Design review of a minibinder against an Escherichia coli phage tail fibre protein

The surface covered by the binder ran across a short helix, several strands and the neighbouring loops of a phage tail fibre N-terminal domain-containing protein from Escherichia coli. The starting design, a 70-residue minibinder, met it mainly with its fourth, fifth and sixth strands. All structures and effects on binding described here were computed, and none was measured.

Target sequence: MSTTTRKFKTVITDTGAKKLAQAAAPDGKPVRLTHMAVGDGGGTLPTPDSKQTRLVHEVWRHTVNRVILDATHQNRIIAELVIPPETGGFWIREIGVFDEHGDLIAVGNTAESYKPAVAEGSGRAQTFRTILTVSQHCHRGAYRG

Starting binder: DDEDFRAKVKEGDSIEVTIYRDEDGEVFAVLRLDDSNYTQVPLFKYNGLLAVMFFDREENAFVIYAYDIN

Co-folded model of the target and the binder:
């Protein structure tokens, strides 16, 4: 029996690219990312598409809980979403990141996992982490000074 | 488009972020922010833009400033 390595990715949407370009214009406003969502892909693992404006099938959304810089890969930002014990009964196959206006800025797929709710006998909080790998030429620039 | 950038963060009553071109140390941009929660400043390039990201702890939001690299 052979195994195949699954390939998961996150992409910036066309809307996200446009808003980043607008932010770079004179007097442009910064982009503010405020929410993350998970979805079940409509029952199958979706392929992220930069033209998306929504997840395939969103099942839960929450404000961004925590951000961690990836110490090993400085072009990666780990966004953390904690799903509490009472929330569940769905598969997680896709992730979206949204700005303050509710627009989808980044979308990705992830290894399929089932989040049970307490009523299903599991009763555990589940921390879900996604990697926002943004850029074709990412560079670390921050240091203490 | 293959230029690398780095940032220095100076903390005080406000945060000052100075962004340098790595090649020669030339100052590319200076940001002054009132929020002391911006202690790490990831940088990334995307489609000819330099994106500078902060986390706003009061609003629980990523804030991304962008600059044309040209």
């Amino acid at each position: 029996m052979s195994t195949t390595t699954r390939k998961f990715k996150t992409v910036i949407t066309d809307t996200g690219a446009k808003k980043l370009a607008q932010a770079a214009a004179p007097d442009g406003k910064p982009v503010r990312l405020t929410h993350m969502a998970v979805g079940d892909g409509g029952g199958t693992l979706p392929t992220p598409d930069s033209k998306q404006t929504r997840l395939v099938h969103e099942v839960w959304r929450h404000t961004v809980n925590r951000v961690i810089l990836d110490a090993t890969h400085q072009n990666r930002i780990i966004a953390e979403l904690v799903i509490p014990p009472e929330t569940g009964g769905f598969w997680i196959r896709e992730i979206g990141v949204f700005d303050e206006h509710g627009d989808l800025i980044a979308v990705g797929n992830t290894a399929e996992s089932y989040k049970p709710a307490v009523a299903e006998g599991s009763g555990r909080a589940q921390t879900f982490r996604t990697i926002l790998t943004v850029s074709q030429h990412c560079h670390r620039g921050a240091y203490r000074g | 488009d293959d230029e690398d950038f780095r940032a220095k963060v100076k903390e005080g009553d406000s945060i000052e972020v100075t962004i340098y071109r790595d090649e020669d140390g030339e100052v590319f941009a200076v940001l002054r922010l009132d929020d002391s929660n911006y202690t790490q400043v990831p940088l990334f390039k995307y489609n000819g833009l330099l994106a500078v990201m902060f986390f706003d702890r009061e609003e629980n939001a990523f804030v991304i400033y962008a600059y044309d690299i040209n």

Each candidate was made by editing the best binder so far, the incumbent, and was compared with it.

The first candidate combined F62Y and Y65F, both in the sixth strand, and its predicted interaction with the target suffered badly. Binder F62 had made a backbone hydrogen bond with target L33 and nestled among L33, V64, V67, I77 and A79, while binder Y65 rested on target P30. The variant could not be placed reliably, so neither edit could be singled out.

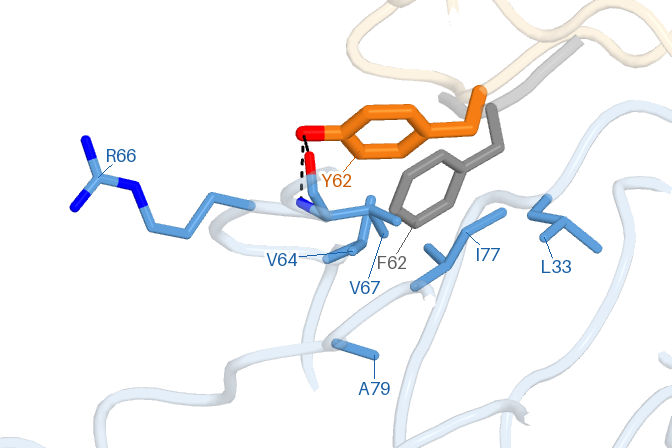
F62Y with target L33, V64, V67, I77 and A79; in the close-ups the old side chain is gray, the new one orange and the target's residues blue. Here and below, any dashes link polar atoms that lie close in one sampled model; the text goes by what most predictions agree on, which may be fewer bonds.

With F62Y alone, the modelled interaction was preserved. The tyrosine kept the backbone bond to target L33, but its ring left L33, I77 and A79 to lie along V64, R66 and V67, and it formed a hydrogen bond to the V67 backbone as the binder moved. The polar contact apparently offset the lost hydrophobic packing, and the starting design stayed.

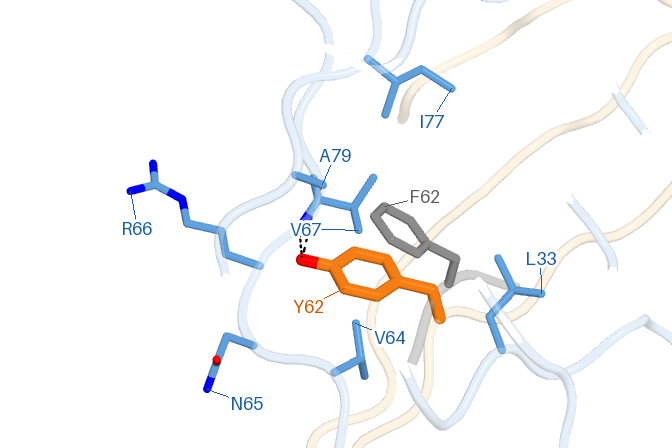
F62Y with target L33, V64, R66, V67 and I77.

What A51L and E59R did together was boost predicted binding. In the fifth strand, L51 reached target L20, where alanine had made no lasting contact, and binder F44 gained contacts with target N75 and I77. The loop residue R59 put a positive charge near target R32, which would ordinarily repel it. The added hydrophobic packing was therefore the likelier source of the gain, though neither edit was tested alone. Both were carried forward.

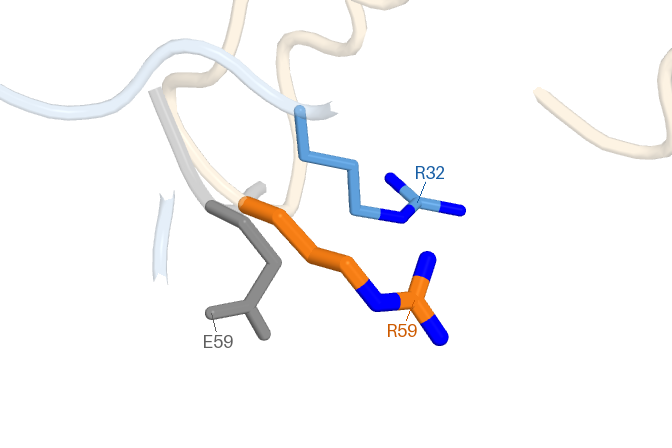
E59R beside target R32.

When F5V and L51Y were introduced, predicted binding weakened sharply. Binder F5, in the first strand, had only grazed target R140, whereas L51 had lain against target L20. No dependable complex emerged. Tyrosine may have been too bulky beside L20, or losing the phenylalanine may have disturbed the binder's own fold.

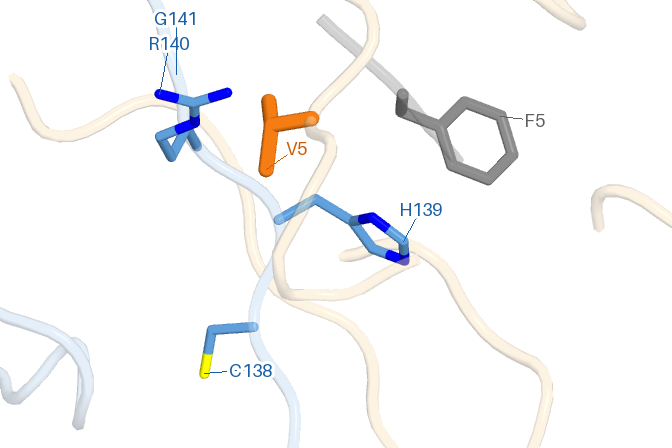
F5V, overlaid on the earlier design's pose, with target C138, H139, R140 and G141.

Predicted affinity after D56W was greatly reduced. The fifth-strand aspartate had formed a salt bridge with target R32, and tryptophan found no stable partner. The binder moved, its V63 lost contact with R32, and its N60 lost a hydrogen bond to the target V64 backbone. This single edit suggested that the position suits an acid far better than a large neutral ring.

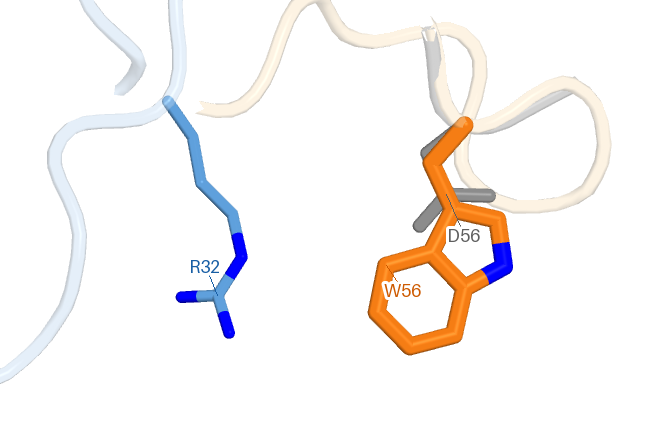
D56W beside target R32.

The next candidate carried V9W and L49I, which made no real difference to predicted complex formation. First-strand V9 had hardly reached target A142, and tryptophan did not engage the target. In the fifth strand, I49 exchanged the leucine's contact with target L20 for contacts with A21 and A24, seemingly an even trade along the same helix. Neither edit was kept.

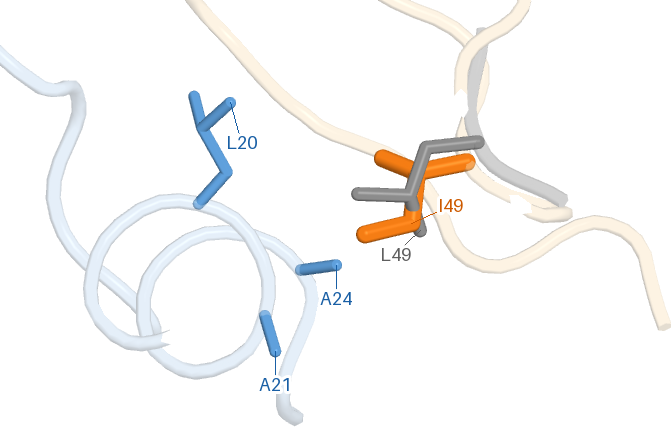
L49I with target L20, A21 and A24.

With E3P and M53S, the predicted interaction suffered heavily. Binder position 3, in a loop, had no persistent target contact in either form. Fifth-strand M53 had rested on target I77, but serine only brushed L69 and I77, and the binder changed position. Losing a long hydrophobic side chain was the more evident explanation, although an effect of proline on the binder could not be excluded.

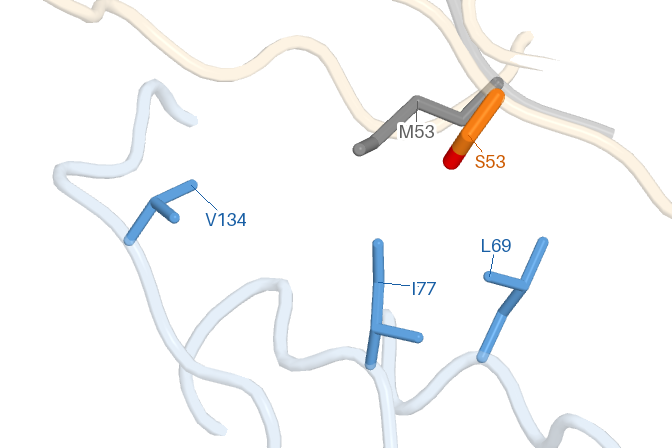
M53S with target L69, I77 and V134.

In the P42R variant, the modelled interaction was strengthened. This fourth-strand residue lay against target L69 both before and after, and the new contact appeared elsewhere, between binder M53 and target V134. Arginine made no salt bridge, so the contacts explained little; removing proline may have let the strand settle better. P42R joined the incumbent.

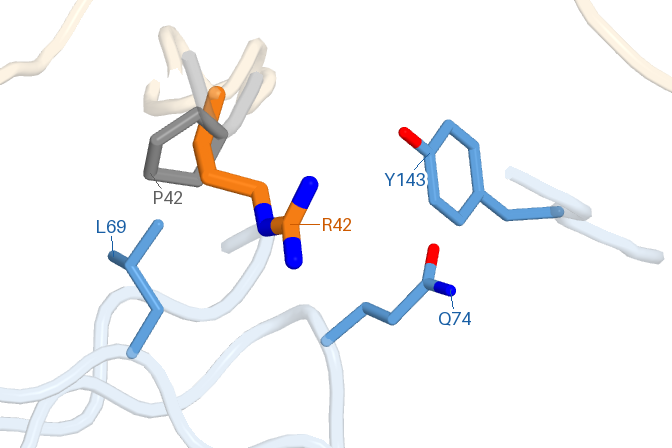
P42R with target L69, Q74 and Y143.

F62Y, tried on this new incumbent, left predicted binding as it was. Again the ring moved from target L33 and I77 toward V64 and R66, and the residue hydrogen-bonded to the V67 backbone while keeping its backbone link to L33. The binder shifted, separating its M53 from target V134 and its F55 from target V67. Gains and losses appeared to cancel, and phenylalanine stayed.

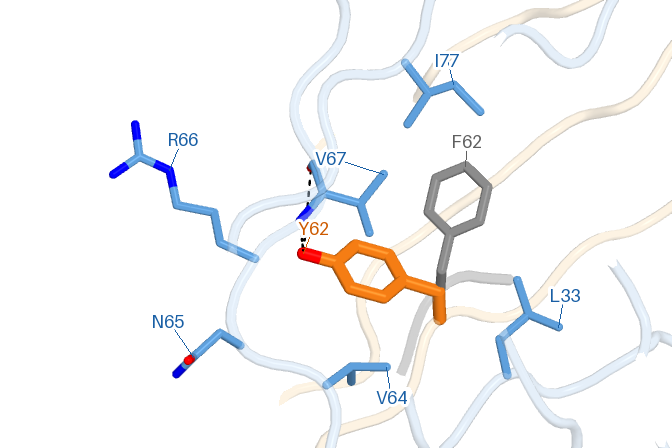
F62Y with target L33, V64, R66, V67 and I77.

Introducing N47W and G48V made predicted binding much weaker. Neither original residue, in the loop between the fourth and fifth strands, had held a target contact, and the variant gave no trustworthy complex. Glycine allows backbone angles that valine cannot easily adopt, so a distorted turn was one plausible cause.

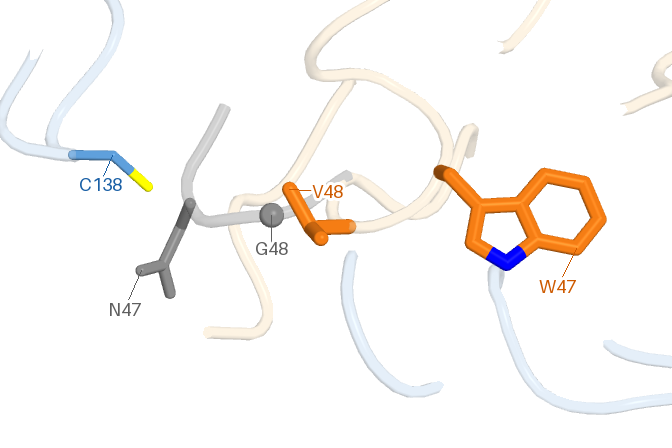
N47W and G48V, overlaid on the earlier design's pose, with target C138.

Predicted affinity after K45Y and Y46L, both in the fourth strand, was reduced. Y45 kept the lysine's contact with target Q136 and added a backbone hydrogen bond to it. Binder Y46, however, had spanned target I12, A17, L20 and V134, and leucine only skimmed I12, L20 and Q136. The smaller side chain probably left this hydrophobic patch underfilled.

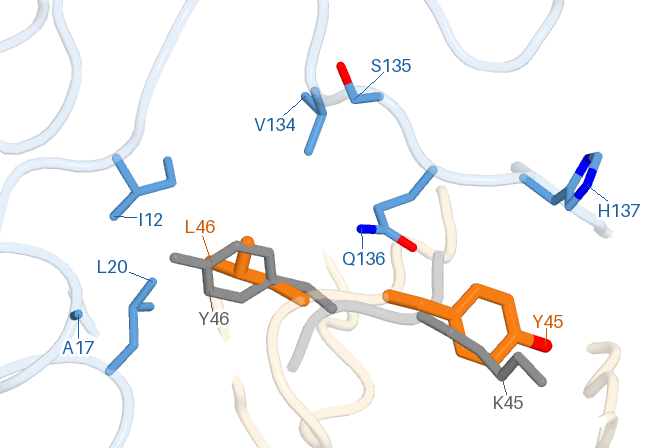
K45Y and Y46L with target I12, A17, L20, V134 and Q136.

For D56E with F62M, the computed consequence for complex formation was negligible. Binder D56 was by then only just within reach of target R32, and the longer glutamate restored the salt bridge. M62 retained the backbone bond to target L33 and the packing against L33, V67 and I77, and also reached L132. An aromatic ring thus seemed dispensable there, but the incumbent was not displaced.

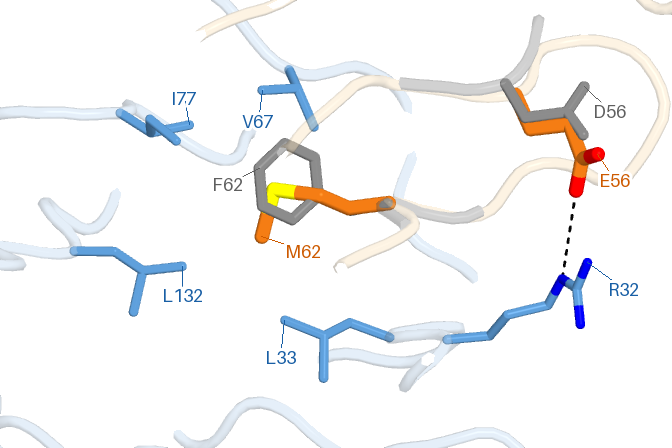
D56E and F62M with target R32, L33, V67, I77 and L132.

With N47K and I64A, the predicted interaction was essentially unaffected. Loop position 47 still made no regular target contact. In the sixth strand, A64 gave up the isoleucine's contacts with target L20 and L33 but kept its backbone hydrogen bond to V31, suggesting that the strand pairing mattered more than the side chain. Neither edit was adopted.

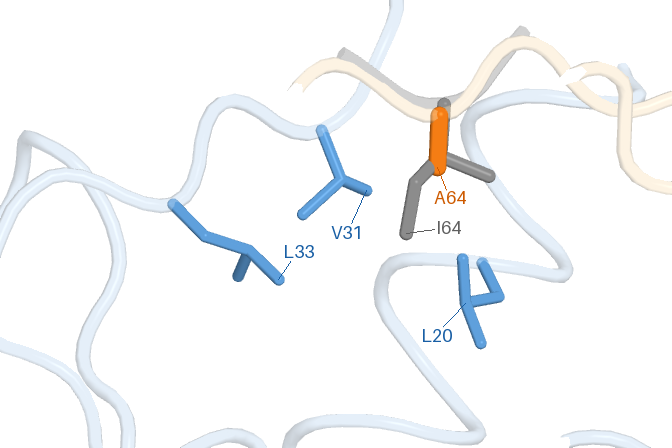
I64A with target L20, V31 and L33.

In the variant with G48L and I64V, the modelled interaction was severely weakened. Binder V64 kept the isoleucine's contacts with target L20, L33 and V31, and L48 stayed clear of the target, yet the binder sat differently. Since even alanine had been tolerated at position 64, suspicion fell on the loop glycine, whose replacement had also accompanied the earlier large loss with N47W.

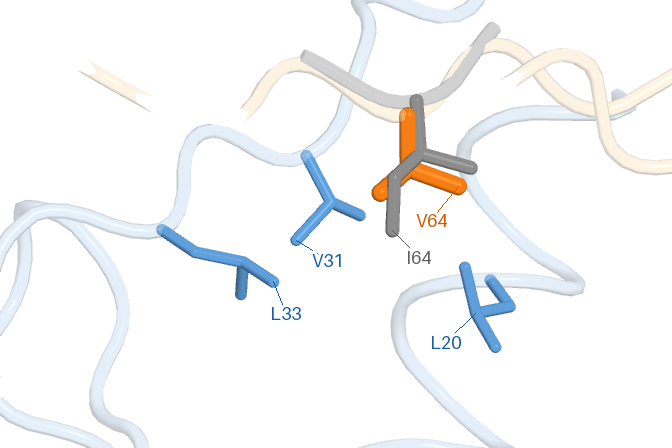
I64V with target L20, V31 and L33.

What F44Q and N60A did was cut predicted binding steeply. Fourth-strand F44 had covered target Q74, N75, I77 and V134, of which glutamine retained only N75 and V134. Sixth-strand A60 lost the asparagine's hydrogen bond to the target V64 backbone. The binder moved, and new hydrogen bonds from its Q40 and R42 to the target backbone did not compensate. A polar side chain probably suited the patch around I77 poorly, though the edits were not separated.

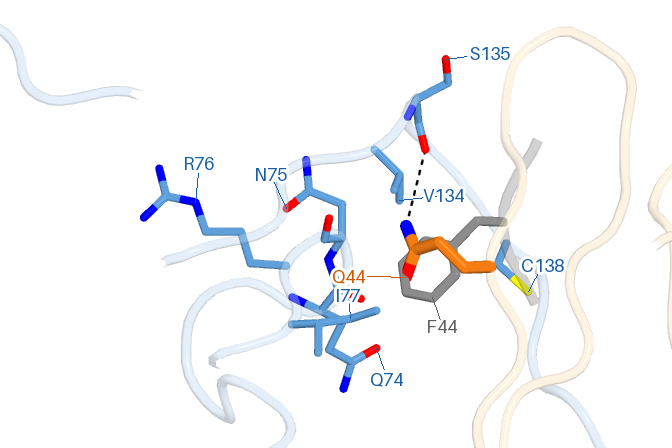
F44Q with target Q74, N75, I77 and V134.

When R42W and F55Y were introduced, predicted binding stayed about the same. W42 extended the arginine's contact with target L69 to V67 and I77, while fifth-strand Y55 kept target V67 but lost V64. Binder N60 also lost its hydrogen bond, which pointed back to F44Q as the likelier cause of the preceding loss. Position 42 evidently did not require a charge, but the incumbent stood.

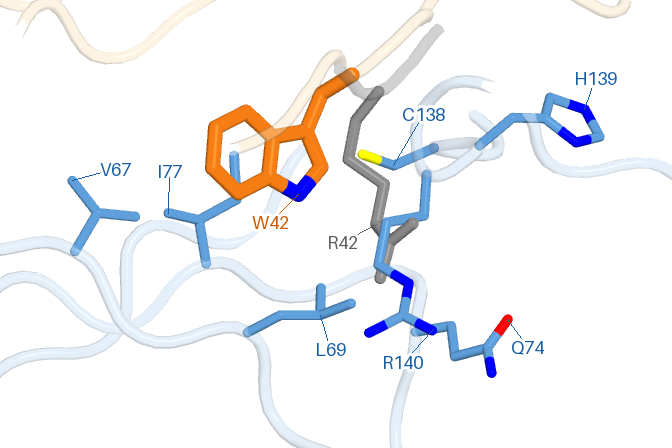
R42W with target V67, L69 and I77.

Predicted affinity after Y65F and D68R, both in the sixth strand, improved. F65 lay on target P30 as tyrosine had, and R68 only grazed target A21 and A24, much as aspartate had grazed A24. Elsewhere, binder Y38 gained a hydrogen bond to target R32 and binder F62 regained target V64, while the contacts of binder M53 with target V134 and binder N60 with target V64 were lost. The contacts did not show which edit helped, or why Y65F had fared so badly alongside F62Y. Both edits were kept.

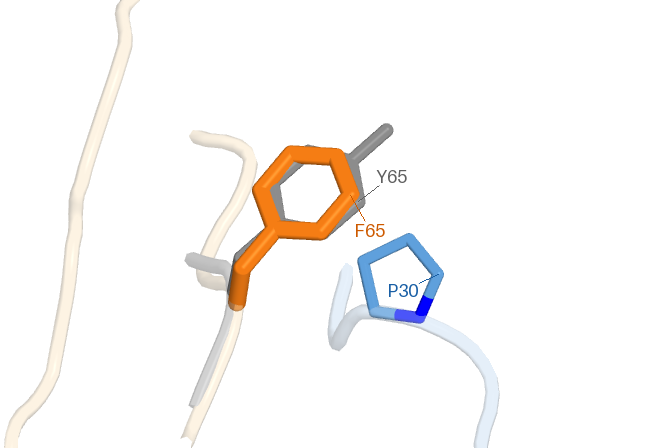
Y65F against target P30.

This candidate was the best overall. It carried P42R, A51L, E59R, Y65F and D68R, was predicted to bind far better than the starting design, and had a confidently modelled interface.

Final binder: DDEDFRAKVKEGDSIEVTIYRDEDGEVFAVLRLDDSNYTQVRLFKYNGLLLVMFFDRERNAFVIFAYRIN

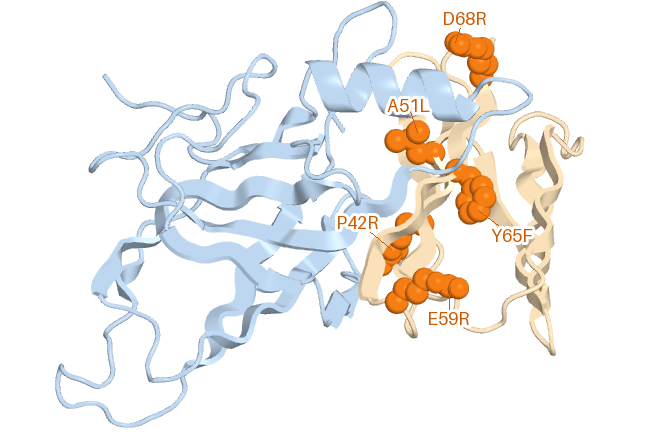
The whole final complex, with the target pale blue, the binder pale orange and the side chains that differ from the start as orange spheres.

Overall, the predictions favored a binder that pairs its sixth strand with the target, through backbone hydrogen bonds from positions 62 and 64 to target L33 and V31, and surrounds that pairing with hydrophobic side chains. They favored aromatics at binder 44, over target I77 and V134, and at 46, over I12, A17 and L20, together with leucine at 51 against L20, methionine at 53 against I77 and a ring at 65 on P30. Most of these preferences were inferred from paired edits. Single edits supported an acid at 56, facing target R32, and arginine over proline at 42, beside target L69. Position 62 accepted phenylalanine, tyrosine or methionine, and position 64 tolerated alanine.

The predictions argued against tryptophan at 56 and, less directly, against small or polar replacements at 44 and 53, leucine at 46, F5V combined with L51Y, and F62Y combined with Y65F. They also favored leaving binder G48 in place, even though it made no steady contact with the target.